Shaping a nanobody against the quinol monooxygenase YgiN

This site mixes greasy side chains with acidic, basic and neutral polar ones, spread across helices, strands and loops. A binder has to cover the hydrocarbon without stranding a charge or hydrogen-bonding group. The target is bacterial YgiN, and the binder is a nanobody. Every structure and every change in binding here comes from computation, with nothing measured.

Target: MIKVIAKSFPKEGKVENILELSKELVKETLKENGCIKYEMYQDIKDPNVLIMIEEWETIEDLNSHMASEHFKRIVPKIGEYREKDSEISVCKKLI

Starting nanobody: QVQLQESGGGLVQPGGSLRLSCSASGSLSGLLSIGWYRQALGKQRELVANILFDGSIKYIDSVKGRFTISRDNAKNMVYLQMNSLKPEDTAVYFCNAWVLEKSRYGGYREYWGQGTQVTVSS

The predicted pose of the binder on its target:
């Protein structure tokens, strides 16, 4: 099981733009084989911090996700609304 | 930026052996997986063997026991030792890596080598 924690930083006033694009990304991603969890969260203290929490059965399932039509179409559009580089952790469970 | 270069392909008789090498240049910090794919004429590219970021190794069933993937981290080299070769192993073999890099556009980068031909024929 692979955990992904992806923190992103919207441009000021652009959270809703990212959320609209993310709805389709989440819908299509949840149909993928090996997708266990794919959910977006907002930081309580800083509404300009969005966090995607992902769980994948295998790294190959994550690789397939990153190569998918919906990822390649939608993620660059989301990137236009980000202020700076995302912080992404790809993790193996230890406990 | 990562660049991948394969070598070691060639013509071999059935039952023979070849060792493919993949030289990686650039930073492999953030490596998620590195390994080998192959594409036979008229077929889709398929995974052959992969080394994952936790060191675990995966093979497709048709090569288990015959092929061995290994990595030399000091030299940034990945090898595919191919033994007991069969005509069905004839394909172009590609080195592939997925790397997590900083980006506001997702951060995942896929890299491919140019491929090396392996032909198993009498």

Numbering is sequential along each chain, with no antibody scheme. Each step makes paired replacements in the incumbent, the best design so far, and is judged against it. Because the replacements arrive together, their individual effects can only be inferred.

Per the model, S33D/G106L probably lowers affinity sharply. In the starting design, S33 of CDR1 hydrogen-bonds to target N63, while G106 of CDR3 skims target V75, R82 and I88. The variant cannot be placed reliably, so its contacts are unknown. Aspartate may bring an unwelcome charge, or leucine may not fit where glycine did.

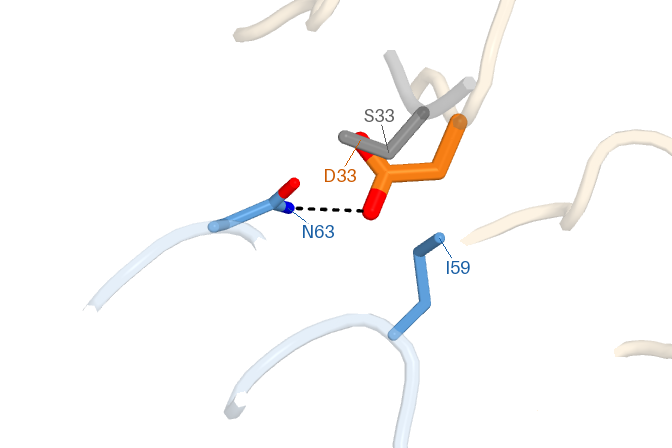
S33D near target I59 and N63, with the old side chain gray, the new one orange and target residues blue. Each close-up shows one of several predicted models, with close polar atoms joined by dashes; the text follows the consensus of the predictions, so the two can differ.

The predicted effect of K102D/G106F is strongly detrimental. K102 in CDR3 lies against target D85, so the replacement would put an acid beside an acid, while phenylalanine adds bulk at 106. Again no dependable complex emerges. Both enlargements of G106 accompany large losses, suggesting limited room there.

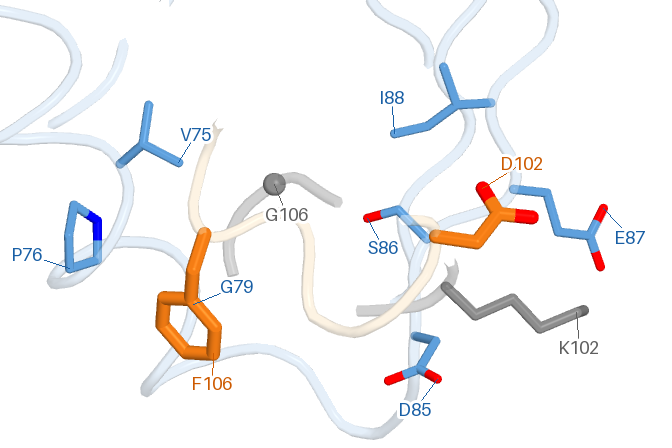
G106F and K102D with target V75, P76, G79, D85, S86 and I88.

The computed outcome of K102P/Y108F is a gain in binding. P102 only brushes target D85 and S86, but may stiffen CDR3. The ring at 108 keeps target M66 and I88 and trades F71 for V90, a greasy setting that plausibly favors dropping the hydroxyl. Nearby, the binder's R104 gains target K84 and its Y105 loses target P76. This design becomes the incumbent.

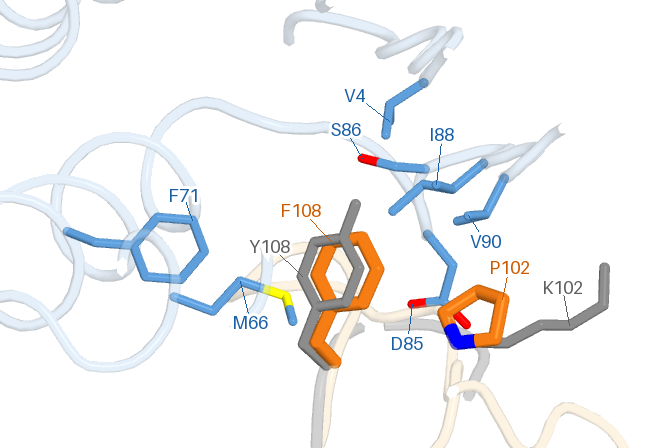
Y108F and K102P with target M66, F71, D85, S86, I88 and V90.

L32M/P102V probably weakens binding, according to the model. Methionine in CDR1 meets target V90 just as leucine does, and valine sits more fully against target D85, S86 and I88. The binder's F53, however, loses target I59. The added contact may not repay that loss or the loss of proline's rigidity, and neither replacement is kept.

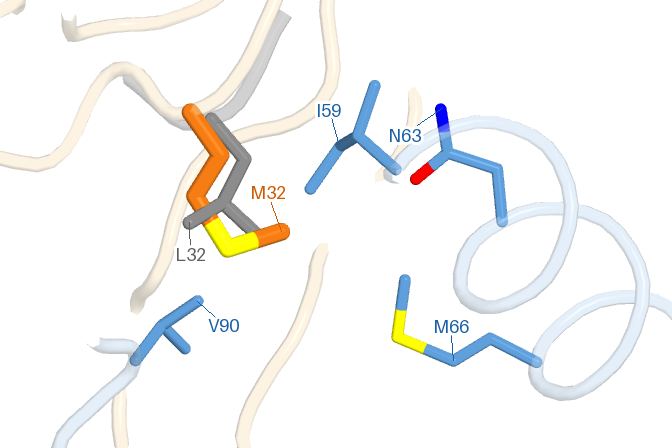
L32M with target I59, N63, M66 and V90.

K58Y/W98L has a detrimental effect on predicted binding. Tyrosine in CDR2 gives up the salt bridge from K58 to target E60 and finds no lasting partner. In CDR3, W98 covers target N63, M66 and A67, whereas leucine reaches only I59. Binder residues S33 and F53 also lose contacts, and gains by Y105 and F108 apparently fall short. The incumbent stays.

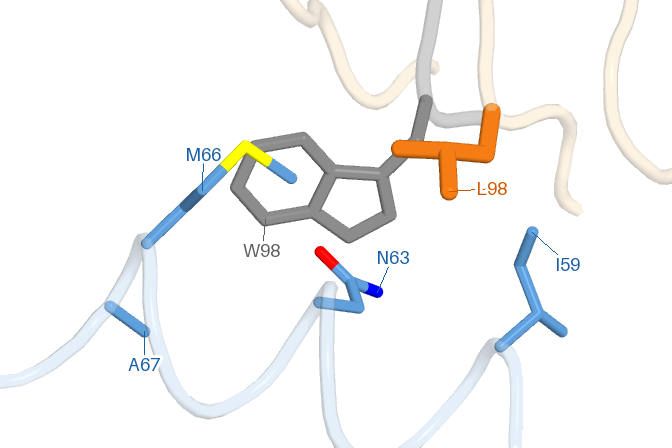
W98L with target I59, N63, M66 and A67.

The modelled outcome of L32W/Y105H is a large loss of binding, with no trustworthy arrangement of the two proteins. In the incumbent, L32 rests on target V90 and Y105 lies along the target helix at G79 and E80. Tryptophan could crowd the former spot, and the smaller, more polar histidine could cover the latter poorly.

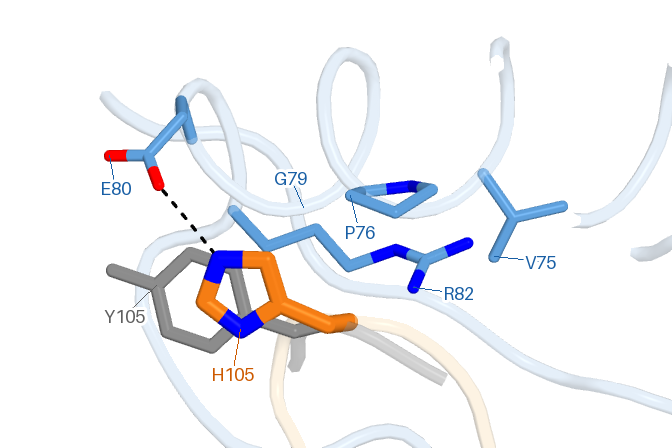
Y105H with target V75, P76, G79, E80 and R82.

The model expects W98Q/F108M to cut affinity steeply, and it cannot settle on a complex. The incumbent's W98 and F108 both bear on target M66, with F108 also reaching target I88 and V90. Swapping both rings for flexible chains, one of them polar, plausibly dismantles this hydrophobic cluster.

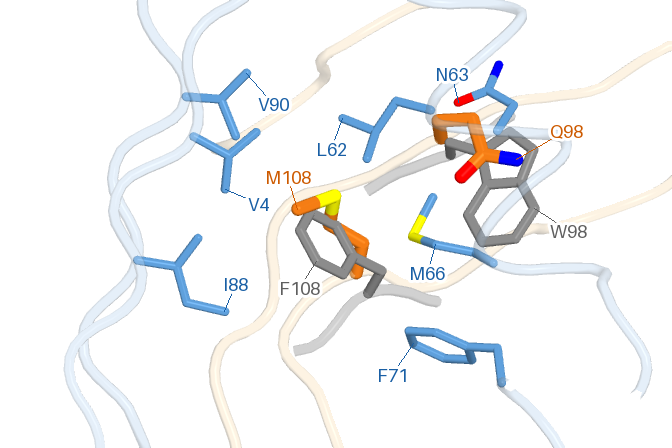
F108M and W98Q with target V4, L62, N63, M66, I88 and V90.

The computed effect of F53Y/L100F is severely detrimental. F53 in CDR2 sits among target I2, I59, V90 and K92, and L100 in CDR3 leans on target I88. An added hydroxyl or a bulkier ring may be hard to accommodate on these largely nonpolar surfaces, but the variant's placement is too uncertain to show which.

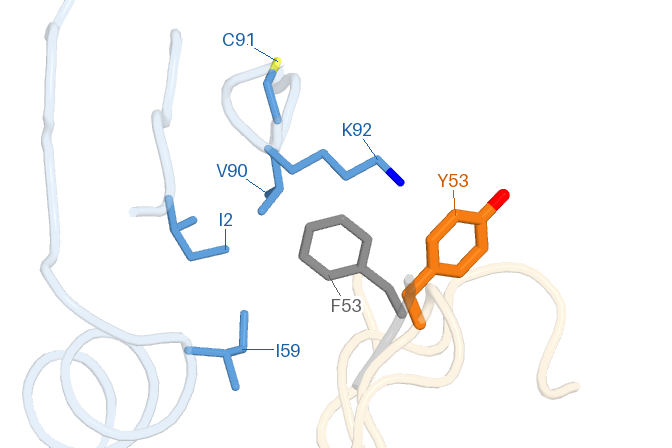
F53Y with target I2, I59, V90 and K92.

The predicted outcome of L52R/P102Y is no real change in binding. Arginine in CDR2 keeps leucine's contact with target I59 and adds a salt bridge to target E60, while tyrosine settles against target D85 and I88. The cost of desolvating arginine or freeing the loop may offset these additions. The incumbent is unchanged.

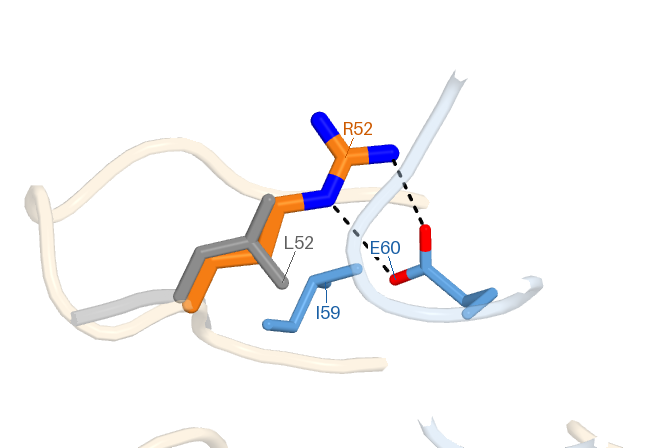
L52R beside target I59 and E60.

Per the model, L52T/W98F probably boosts affinity. Threonine still touches target I59. Phenylalanine keeps target N63 and M66, gives up A67 and adds I59 and L62, so the smaller ring seems to nestle better against the helix. The binder's Y105 regains target P76 and hydrogen-bonds to E80, while its F108 exchanges target I88 for L62. Binder S33 loses its bond to target N63, and F53 loses target I59. Those surrounding shifts also appear with K58Y/W98L, so they alone cannot explain the gain. Both replacements enter the incumbent.

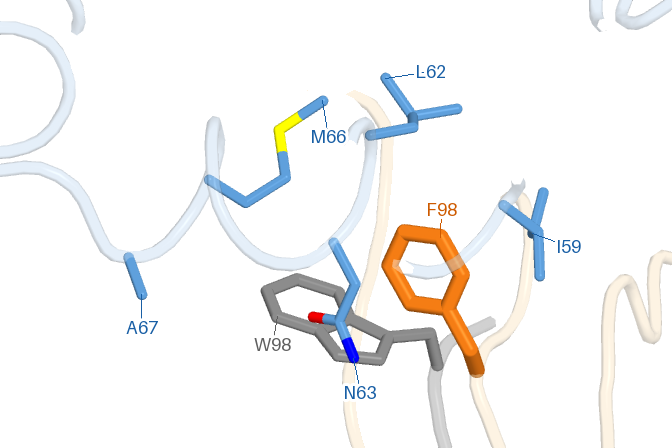
W98F with target I59, L62, N63, M66 and A67.

The effect of S29D/E110S on modelled binding is strongly favorable. Neither serine nor aspartate at 29 in CDR1 engages the target consistently, and serine at 110 in CDR3 hydrogen-bonds to target N63 just as glutamate does. These contacts do not explain the size of the gain. The shorter, neutral residue may allow closer seating: binder N96 now also bonds to target N63, N50 presses against target E60, and F108 reaches target V4, although F53 loses target V90. This is the new incumbent.

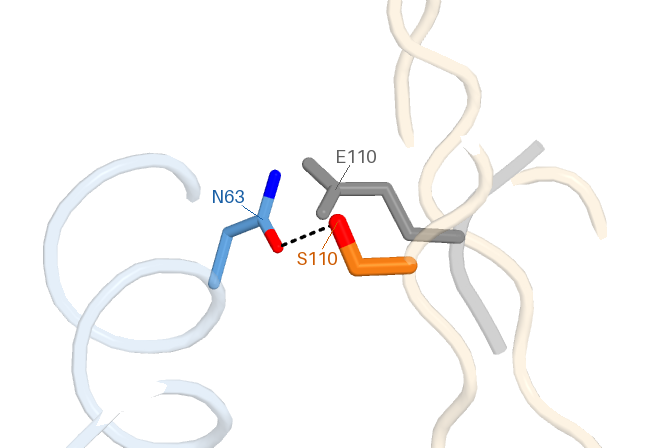
E110S beside target N63.

The computed outcome of K58G/Y105R is a major loss of binding. Glycine removes the salt bridge to target E60, and binder L47, N50 and T52 lose their packing against target E60 or I59. A new hydrogen bond from binder Y37 to target E60 evidently does not compensate. Arginine merely grazes the helix that Y105 covers and forms no salt bridge with target E80, suggesting that a nearby acid is not enough to hold it.

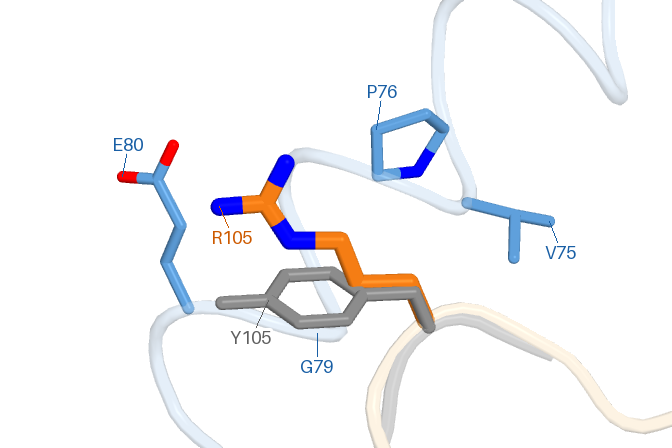
Y105R with target V75, P76, G79 and E80.

K58F/F108R probably lowers affinity, by the model's reckoning. Phenylalanine at 58 makes no stable contact, so the salt bridge to target E60 disappears again. R108 pairs with target E54 and keeps L62 and M66, but gives up V4 and V90. The new ion pair seems insufficient payment for the old one plus the lost hydrophobic cover, and the incumbent stands.

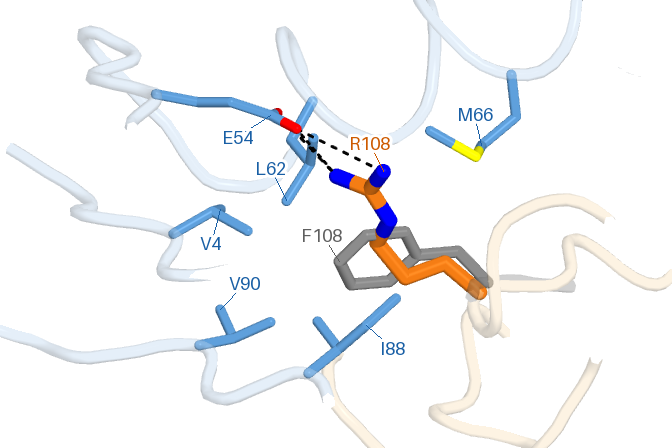
F108R with target V4, E54, L62, M66 and V90.

The predicted effect of P102K/G107P is heavily detrimental. The restored lysine lies against target D85, and proline at 107 makes firmer contact with target I88 than glycine does. However, binder S103 loses its main-chain hydrogen bond with target S86, and R104 loses target E83. Relocating the proline probably reshapes CDR3 at the expense of that backbone pairing.

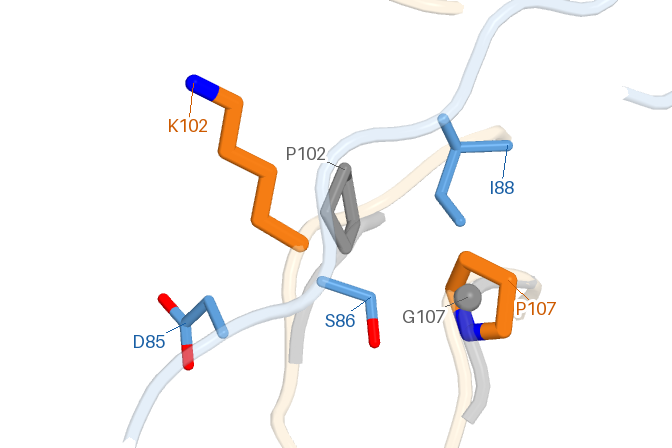
P102K and G107P with target D85, S86 and I88.

The modelled outcome of S103P/F108W is a steep loss of binding. Tryptophan retains the contacts of F108 and adds target I88. Proline, which has no backbone NH, loses the hydrogen bond to target S86, and neighboring binder R104 loses its hydrogen bonds with target R82. R104 also leaves the like charge of target K11, but the disrupted bonding appears to outweigh both that relief and the larger ring.

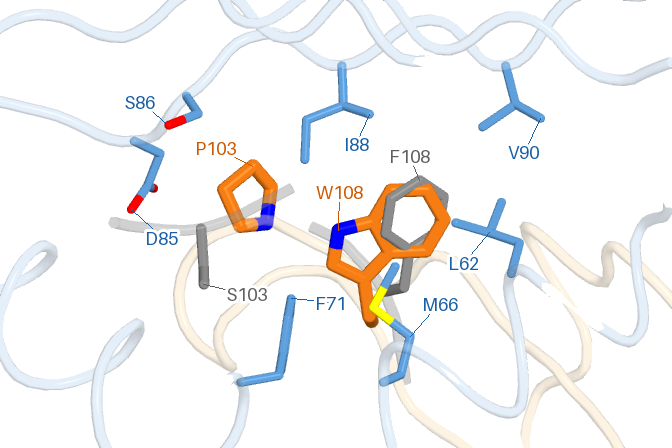
F108W and S103P with target L62, M66, D85, S86, I88 and V90.

Per the model, L32Q/F98I probably reduces affinity greatly. Polar glutamine makes only glancing contact with target I59 and V90, which L32 covers. Isoleucine keeps target I59 and N63 but abandons L62 and M66. Binder N50, T52 and F53 also lose packing, although Y37 gains a hydrogen bond to target N63. The hydrophobic center of the interface seems to loosen, and the pair is dropped.

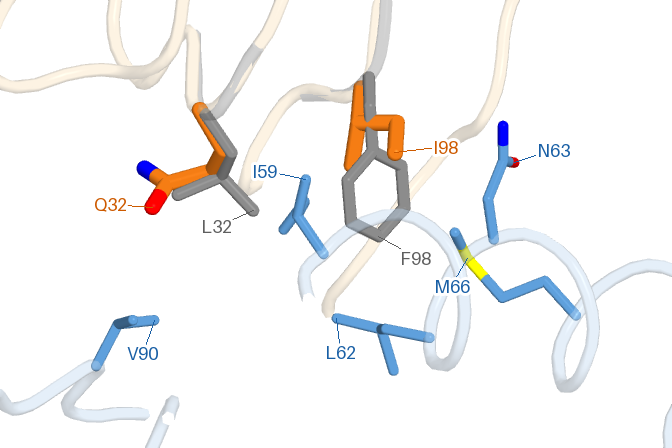
F98I and L32Q with target I59, L62, N63, M66 and V90.

The best design overall carries S29D/L52T/W98F/K102P/Y108F/E110S. It is predicted to bind far better than the starting nanobody, with a confidently modelled interface.

Final nanobody: QVQLQESGGGLVQPGGSLRLSCSASGSLDGLLSIGWYRQALGKQRELVANITFDGSIKYIDSVKGRFTISRDNAKNMVYLQMNSLKPEDTAVYFCNAFVLEPSRYGGFRSYWGQGTQVTVSS

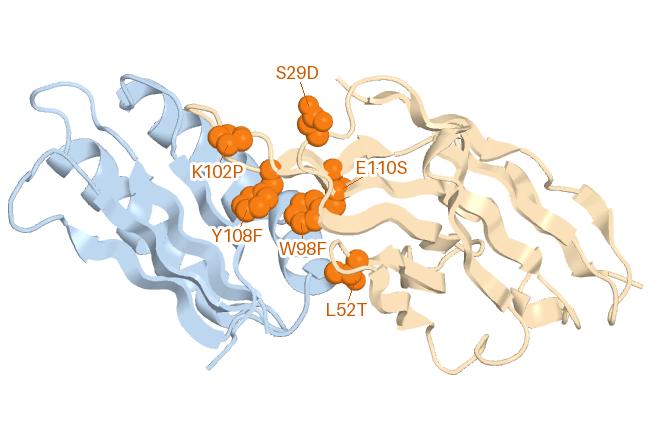
The whole final complex, with the target pale blue, the binder pale orange and side chains that differ from the start as orange spheres.

The predictions favor well-fitted hydrophobic cover over target I2, V4, I59, L62, M66, I88 and V90. On the binder, that means phenylalanine at 98 and 108, supported by L32, F53 and L100. Around this core, they favor K58 paired with target E60, neutral hydrogen-bonding side chains at 96 and 110 for target N63, and Y105 along target P76, G79 and E80. CDR3 does best with proline at 102, glycines at 106 and 107, and the backbone-mediated bonds of S103 and R104 to target S86, R82 and D85 intact. T52 and D29 belong to improved designs, but their own contributions are unresolved.

With the caution that every replacement is tested in a pair, the predictions argue against removing the charge at 58, the rings at 98 and 108, or the tyrosine at 105. They also disfavor bulk at 106, proline at 103 or 107, and departures from leucine at 32. An extra contact or salt bridge is no assurance of a computed gain, especially when it costs hydrophobic cover or backbone pairing.